The target was an HxlR family transcriptional regulator from Desulfovibrionaceae.

Target sequence: MGEPGTICGRKRCLGKEYSCSMELSLAVIGGKWKPLILWHLRETPTLRFSALRRTMPAITQKMLTQQLRELESDGLLTRTVFAEVPPRVEYALTDLGRGIIPILEALCRFGKEFEARFGVEPADAPAAAAAAER

Starting minibinder: GDMTLEEFLDKYPIDNEKIAKKYYYKVRRYKRKMRRRGIDDLAKLQRFLRRLSRAMAKALNTGDDSLIDEVEDDLD

A model of the two together, with the target as the first chain:
Amino acid sequence: MGEPGTICGRKRCLGKEYSCSMELSLAVIGGKWKPLILWHLRETPTLRFSALRRTMPAITQKMLTQQLRELESDGLLTRTVFAEVPPRVEYALTDLGRGIIPILEALCRFGKEFEARFGVEPADAPAAAAAAER
Amino acid sequence: GDMTLEEFLDKYPIDNEKIAKKYYYKVRRYKRKMRRRGIDDLAKLQRFLRRLSRAMAKALNTGDDSLIDEVEDDLD
């Protein structure tokens, strides 16, 4: 007669279930887009929605909206609605959100070490992508 | 030619498409009523747009899109 399944060390924070704090960190800031969104906001507290899309051209407007709402729900961003004609919505890093920036800087440093080890080459980008960098 | 819904959503991106659609169609209907009645009063249009934008902002803050429905035009 075996014991029921061994489940120990599971924790829950803000509705997220995990075993170790690394899992929690990944649930909060992991994925393809959230680190990049936070990175782009590091030097400007106000949202430039079109600018974010321009720097991340593969993200759809719907996906960017969802990512921003999740970051707000997790306490990393604040959302402000301005009643202009038409209204606009701005996002800003909270103190907690800004606290992640040093972590992202460390990720960037690792990326640079990876480049030094394995080499970097220009992507074979179409002329339009190359023009956008200027 | 007025801006299409797609063009509007691209030009004024916000994080609630249902609310944005209600705003768009409410403005479109108001402008059409003005045209049918021969009204070209820019101040009247601007007052309507400001009232609608305040309702939209409240809807964006609360998630209650019915607040947009409650805006009455001053043409009827």

All structures and outcomes here were computed, so each change in binding is a prediction rather than a measurement.

The first variant, K to D at position 11 in the binder's first helix, gave a large predicted gain. K11 had made no steady contact, whereas D11 formed a salt bridge with target R48 and hydrogen bonds to target S50 and its backbone. An acid plausibly suited this spot better than a lysine near an arginine. The pose also shifted: the backbones of binder L9 and Y12 bonded to target Q61, and binder D10 paired with target R53, while binder D15 lost target R79 and Y91. This became the running best.

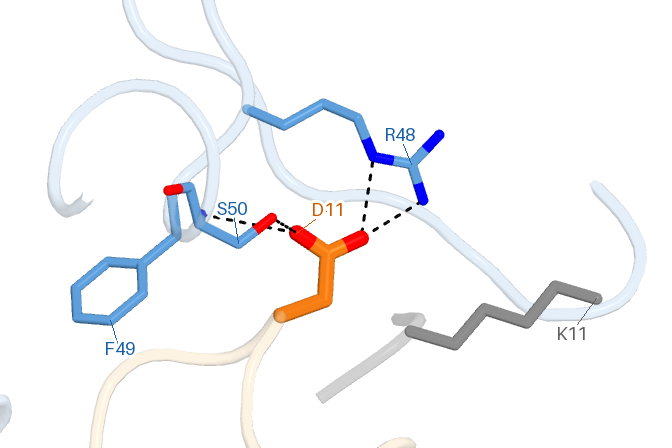
K to D at position 11 near target R48, F49 and S50, with the old binder laid onto the new pose, the old side chain gray, the new one orange and target residues blue. Here and below, any dashes link polar atoms that lie close in one sampled model; only those that persist from model to model count as bonds in the text.

D to P at position 11 scored below the running best and was dropped. Proline, with no charge or polar side-chain atoms, only grazed target R48, F49 and S50. Losing the salt bridge and hydrogen bonds was the likely cost, and binder L9 also let go of target Q61.

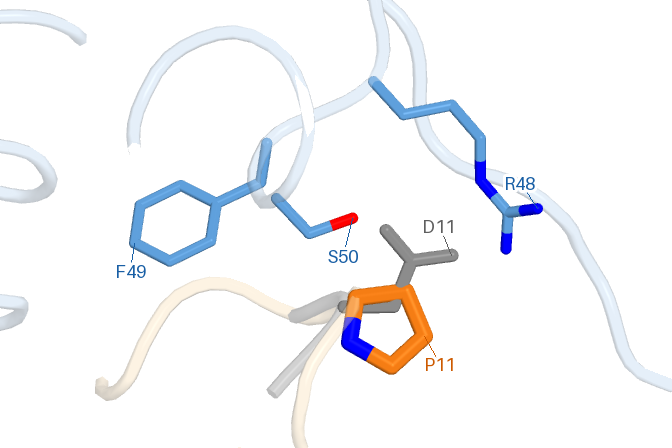
D to P at position 11, beside target R48, F49 and S50.

D to F at position 15, in the second helix, brought a large predicted loss. D15 had rested against target T65 and paired with target R69. The variant could not be placed reliably, so its contacts were unknown, but phenylalanine could not have kept the salt bridge.

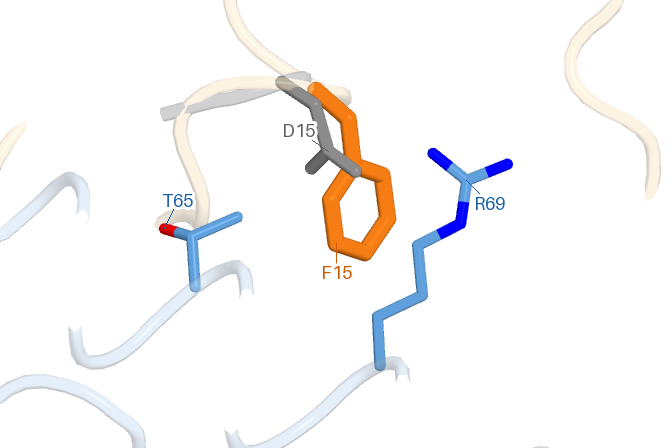
D to F at position 15, with target T65 and R69.

L to D at position 60, in the third helix, scored far below the running best. L60 had covered target V81 and made a backbone hydrogen bond to target R79. D60 traded these for a salt bridge with R79, and binder N16 lost its own bond to that arginine. The new charge pair apparently could not replace a nonpolar contact with the valine.

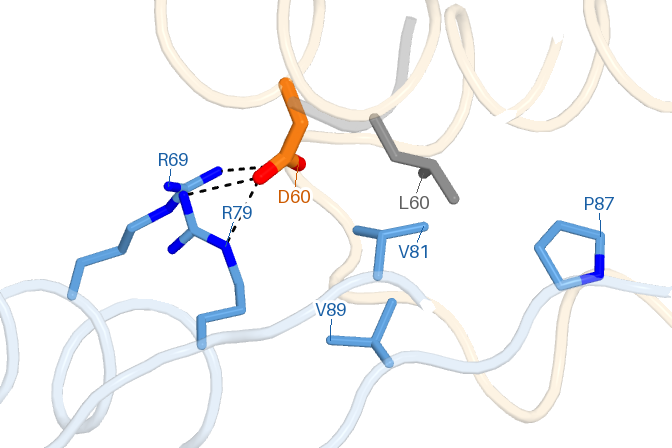
L to D at position 60, among target R69, R79, V81, P87 and V89.

The next variant combined Y to F at position 23 with N to D at position 61, for a large predicted loss. Binder F23 still lay against target P86 and P87, and binder D61 still touched target V81. The unchanged contacts did not explain the result or show which mutation was responsible.

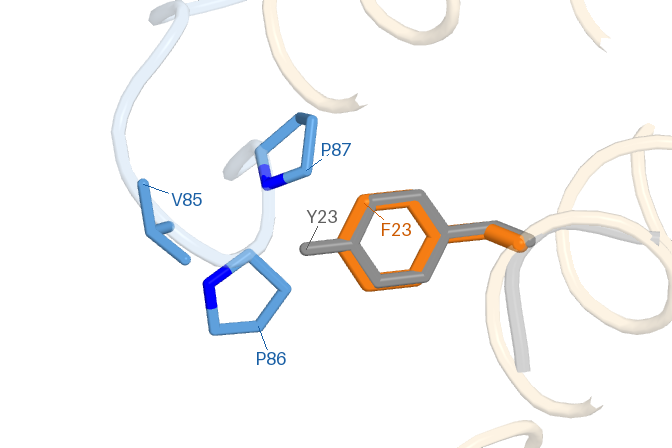
Y to F at position 23, next to target V85, P86 and P87.

With D to W at position 15, the design scored far below the running best and had no dependable placement. Like phenylalanine, tryptophan put a bulky neutral ring where a small acid had met target T65 and R69. Lost charge, added bulk or both could have been the cause.

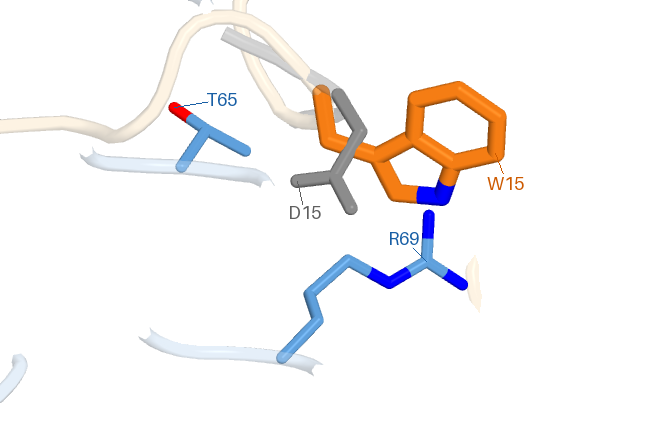
D to W at position 15, with target T65 and R69.

D to P at position 11 together with S to G at position 53 produced a large predicted loss and left the binding mode uncertain. Binder S53 had hydrogen-bonded to the backbone of target E84 and nestled against V85 and P87. The proline alone had cost less, so glycine probably added harm, by removing the hydroxyl or loosening the third helix.

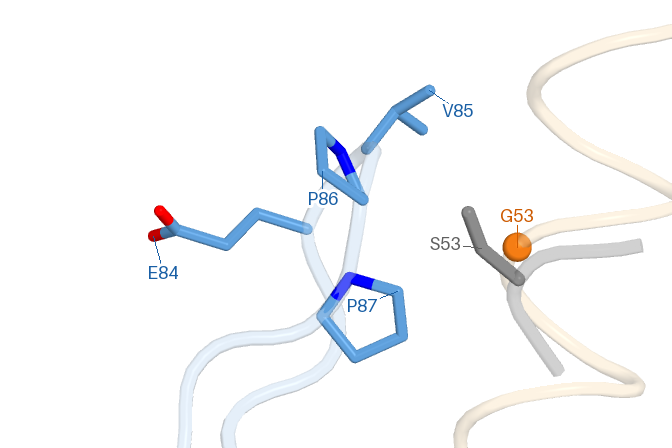
S to G at position 53, along target E84, V85, P86 and P87.

I to E at position 14 with N to R at position 61 scored above the running best. Binder E14 kept the isoleucine's contacts with target Q61, K62 and T65, including the backbone hydrogen bond to T65. Binder R61 stayed against target V81 and added a hydrogen bond to its backbone. That bond might have helped, as might an acid near K62, but neither mutation was tested alone. Both were carried forward.

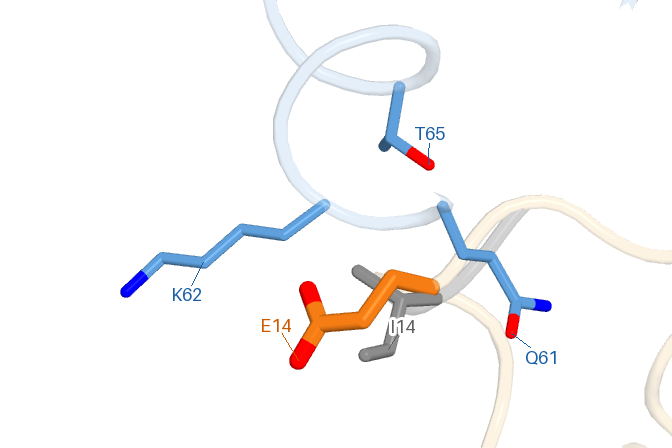
I to E at position 14, facing target Q61, K62 and T65.

A large predicted loss followed Y to F at position 12 with L to A at position 49. Binder F12, in the loop after the first helix, still touched target P87 and V89 but lacked the hydroxyl that had bonded to the P87 backbone. Binder A49 still reached target V85 with a smaller side chain, and binder S53 lost touch with that valine. Either trimming could have mattered.

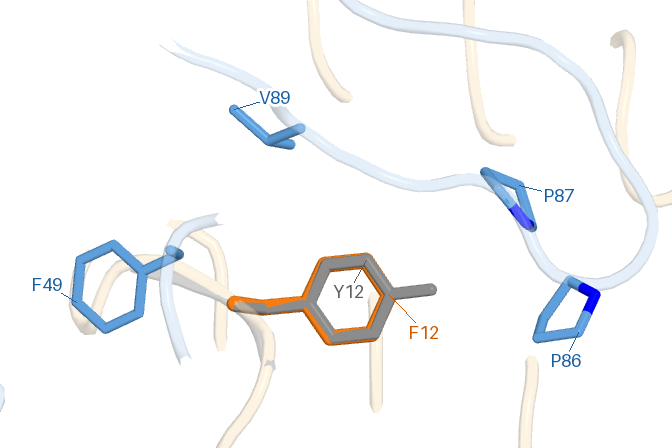
Y to F at position 12, amid target F49, P86, P87 and V89.

E to T at position 14, paired with R to S at position 50, scored far below the running best, and no reliable complex emerged. Binder E14 had lain across target Q61, K62 and T65, while binder R50 had only brushed target V85. Both replacements were shorter and less favorable to a helix, which might have contributed.

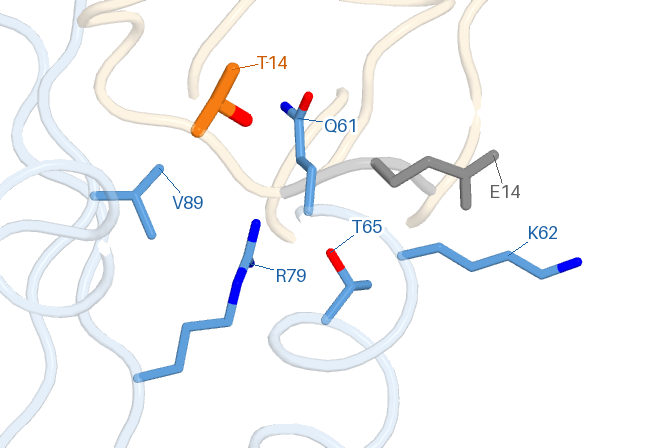
E to T at position 14 near target Q61, K62 and T65, with the variant laid onto the earlier design's pose.

S to P at position 53 and L to N at position 60 together caused a large predicted loss, with no trustworthy pose. Proline removed the hydroxyl that had reached the backbone of target E84 and could have kinked the third helix. Asparagine put a polar group where leucine had covered target V81. Their effects could not be separated.

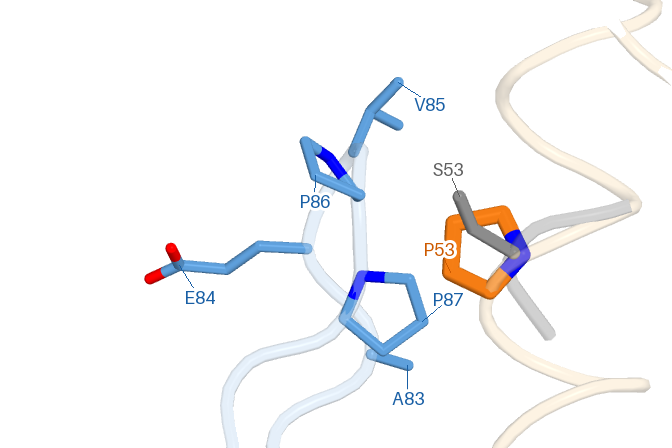
S to P at position 53 near target E84, V85 and P87, with the variant laid onto the earlier design's pose.

The variant with D to I at position 11 and A to I at position 57 scored far below the running best. Binder I11 hardly reached target R48, and the bonds to R48 and S50 were gone. Binder I57 extended from target A83 to V81 and P87, but binder Y23 and S53 lost P87, perhaps crowded out. The added nonpolar contact did not rescue the pair.

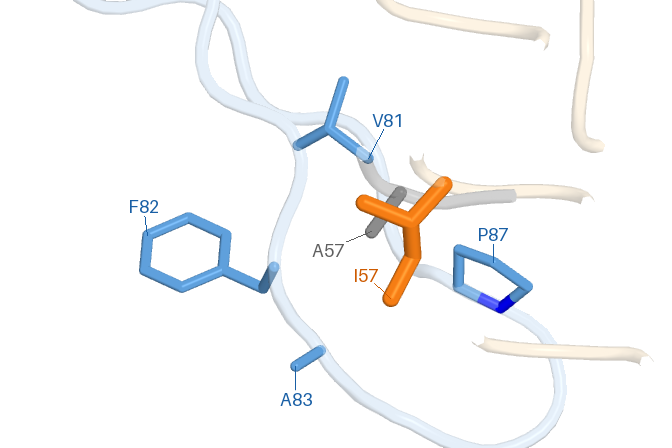
A to I at position 57, by target V81, F82, A83 and P87.

P to S at position 13, in the binder's loop, yielded a predicted gain and became the running best. Serine touched target F49 and T65 just as proline had. Binder D11 settled against target R48, while binder L9 and N16 lost hydrogen bonds to target Q61 and R79. The contacts offered no clear explanation, though a more flexible loop might have fitted better.

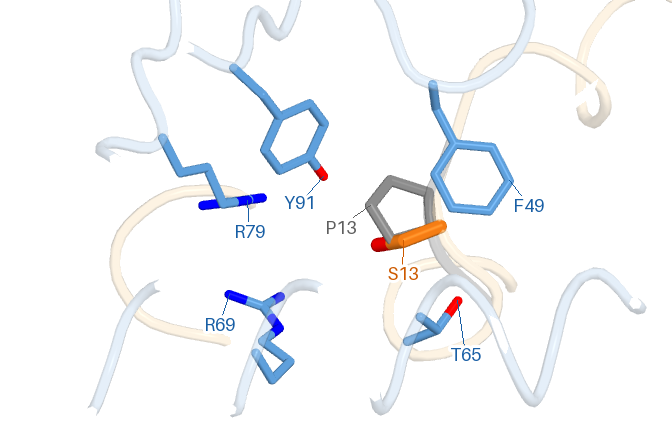
P to S at position 13, with target F49, T65 and R69.

N to E at position 16 plus L to E at position 42 scored above the running best, and both mutations were kept. Binder N16 had only skimmed target R69 and R79, whereas the longer, acidic E16 formed salt bridges with both. Binder S13 and E17 gained hydrogen bonds to target R69 and Q61 respectively, although binder D10 lost target R53. Position 42 made no steady contact before or after, so E16 was the likelier contributor, though it was not isolated.

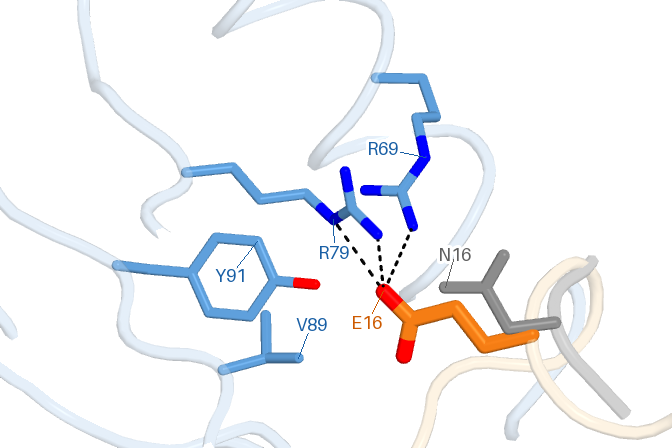
N to E at position 16, near target R69, R79, V89 and Y91.

E to L at position 14 scored about level with the running best and was not adopted. Leucine kept the contacts with target Q61, K62 and T65 and the backbone hydrogen bond. This suggested that the position worked through its backbone and side-chain body, with little need for charge.

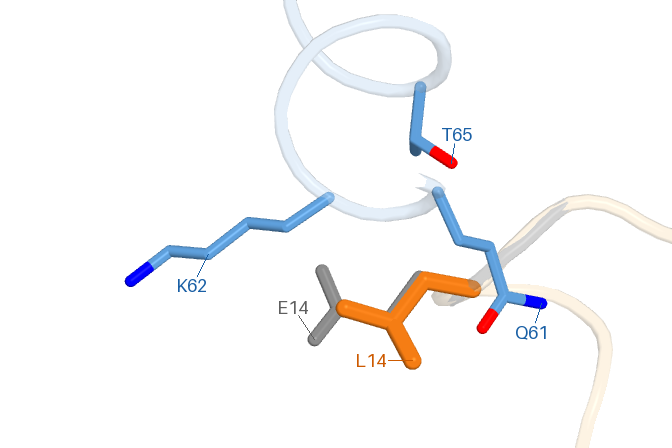
E to L at position 14, facing target Q61, K62 and T65.

E to D at position 17 gave no clear predicted gain or loss. The shorter acid still hydrogen-bonded to target Q61, so either length seemed adequate. The running best kept E17.

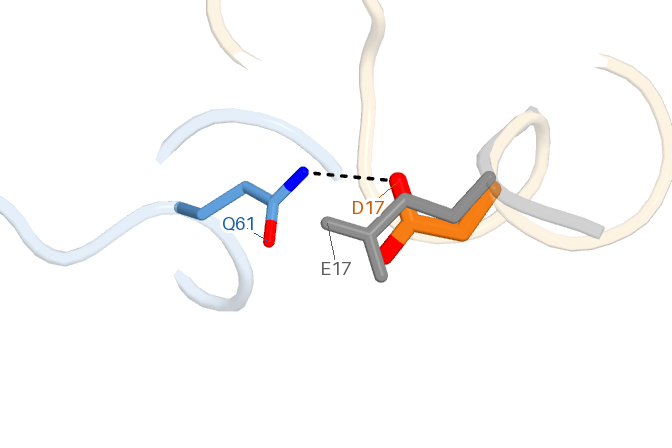
E to D at position 17, beside target Q61.

S to L at position 13 with E to W at position 16 led to a large predicted loss. Binder L13 touched target F49, T65 and R69 but could not keep serine's hydrogen bond to R69. Binder W16 lay against target R79 and V89 without the salt bridges, and binder E17 lost target Q61. Nonpolar bulk seemed a poor substitute for polar partners at these arginines.

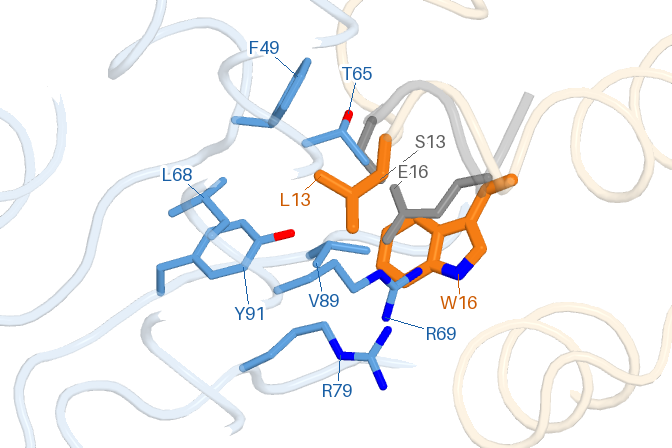
S to L at position 13 and E to W at position 16, around target F49, T65, R69, R79 and V89.

D to N at position 15 and E to M at position 16 together scored far below the running best. Binder N15 stayed against target T65 and binder M16 met target R79 and V89, but their predecessors' salt bridges vanished, as did the bond from binder S13 to target R69. With side-chain sizes little changed, the result pointed to the importance of negative charge across this pair.

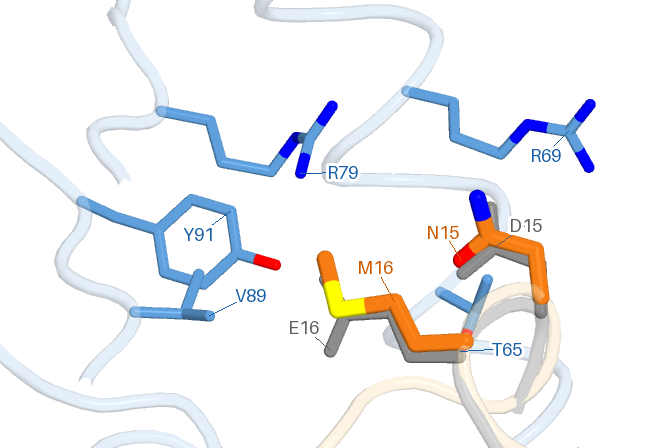
D to N at position 15 and E to M at position 16, with target T65, R69, R79 and V89.

D to W at position 11 with S to W at position 13 resulted in a large predicted loss. Binder W11 left target R48 and S50 for P86, and binder W13 touched target F49 and Q61 but no longer T65 or R69. Binder E14 picked up a salt bridge with target R48, while binder Y12 lost target Q61 and V89. The large rings appeared to have pushed this segment out of its polar contacts.

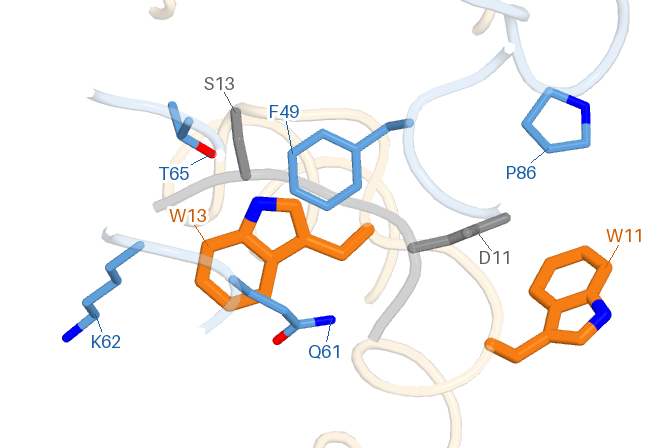
D to W at position 11 and S to W at position 13 near target F49, Q61 and P86, with the old binder laid onto the new pose.

The best design overall was the running best, carrying D11, S13, E14, E16, E42 and R61. It scored far above the starting binder, and its interface was predicted with confidence.

Final sequence: GDMTLEEFLDDYSEDEEKIAKKYYYKVRRYKRKMRRRGIDDEAKLQRFLRRLSRAMAKALRTGDDSLIDEVEDDLD

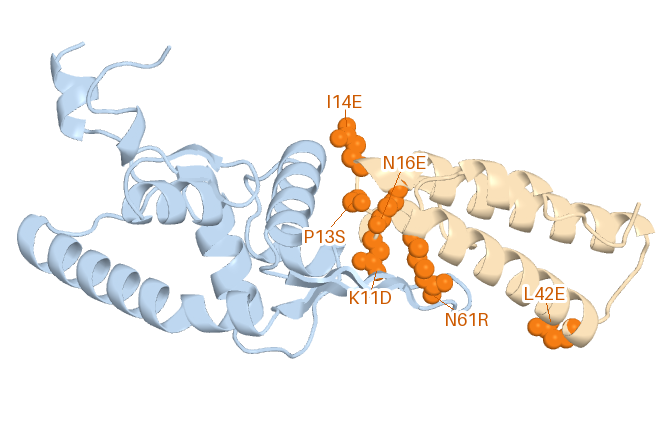
The whole final complex, with the target pale blue, the binder pale orange and side chains that differ from the start as orange spheres.

Against this target, the predictions favored an acidic stretch from binder positions 11 to 17. The clearest preference was D11, meeting target R48 and S50, followed by D15 and E16 facing target R69 and R79. A small serine suited position 13, and the best design retained Y12, bonded to the backbone of target P87. Position 14 accepted E or L, and position 17 either acid.

Along the target's surface from V81 to P87, the predictions favored a close, largely nonpolar fit, with L60 on target V81 the best supported. Binder Y23, L49, M56 and A57 lined this surface, and S53 and R61 bonded to the target's backbone, though the evidence here came from paired mutations or contacts alone. The predictions argued against removing the acids at 11, 15 and 16, placing bulky nonpolar groups there or at 13, putting glycine or proline at 53, and giving up L60 for a salt bridge.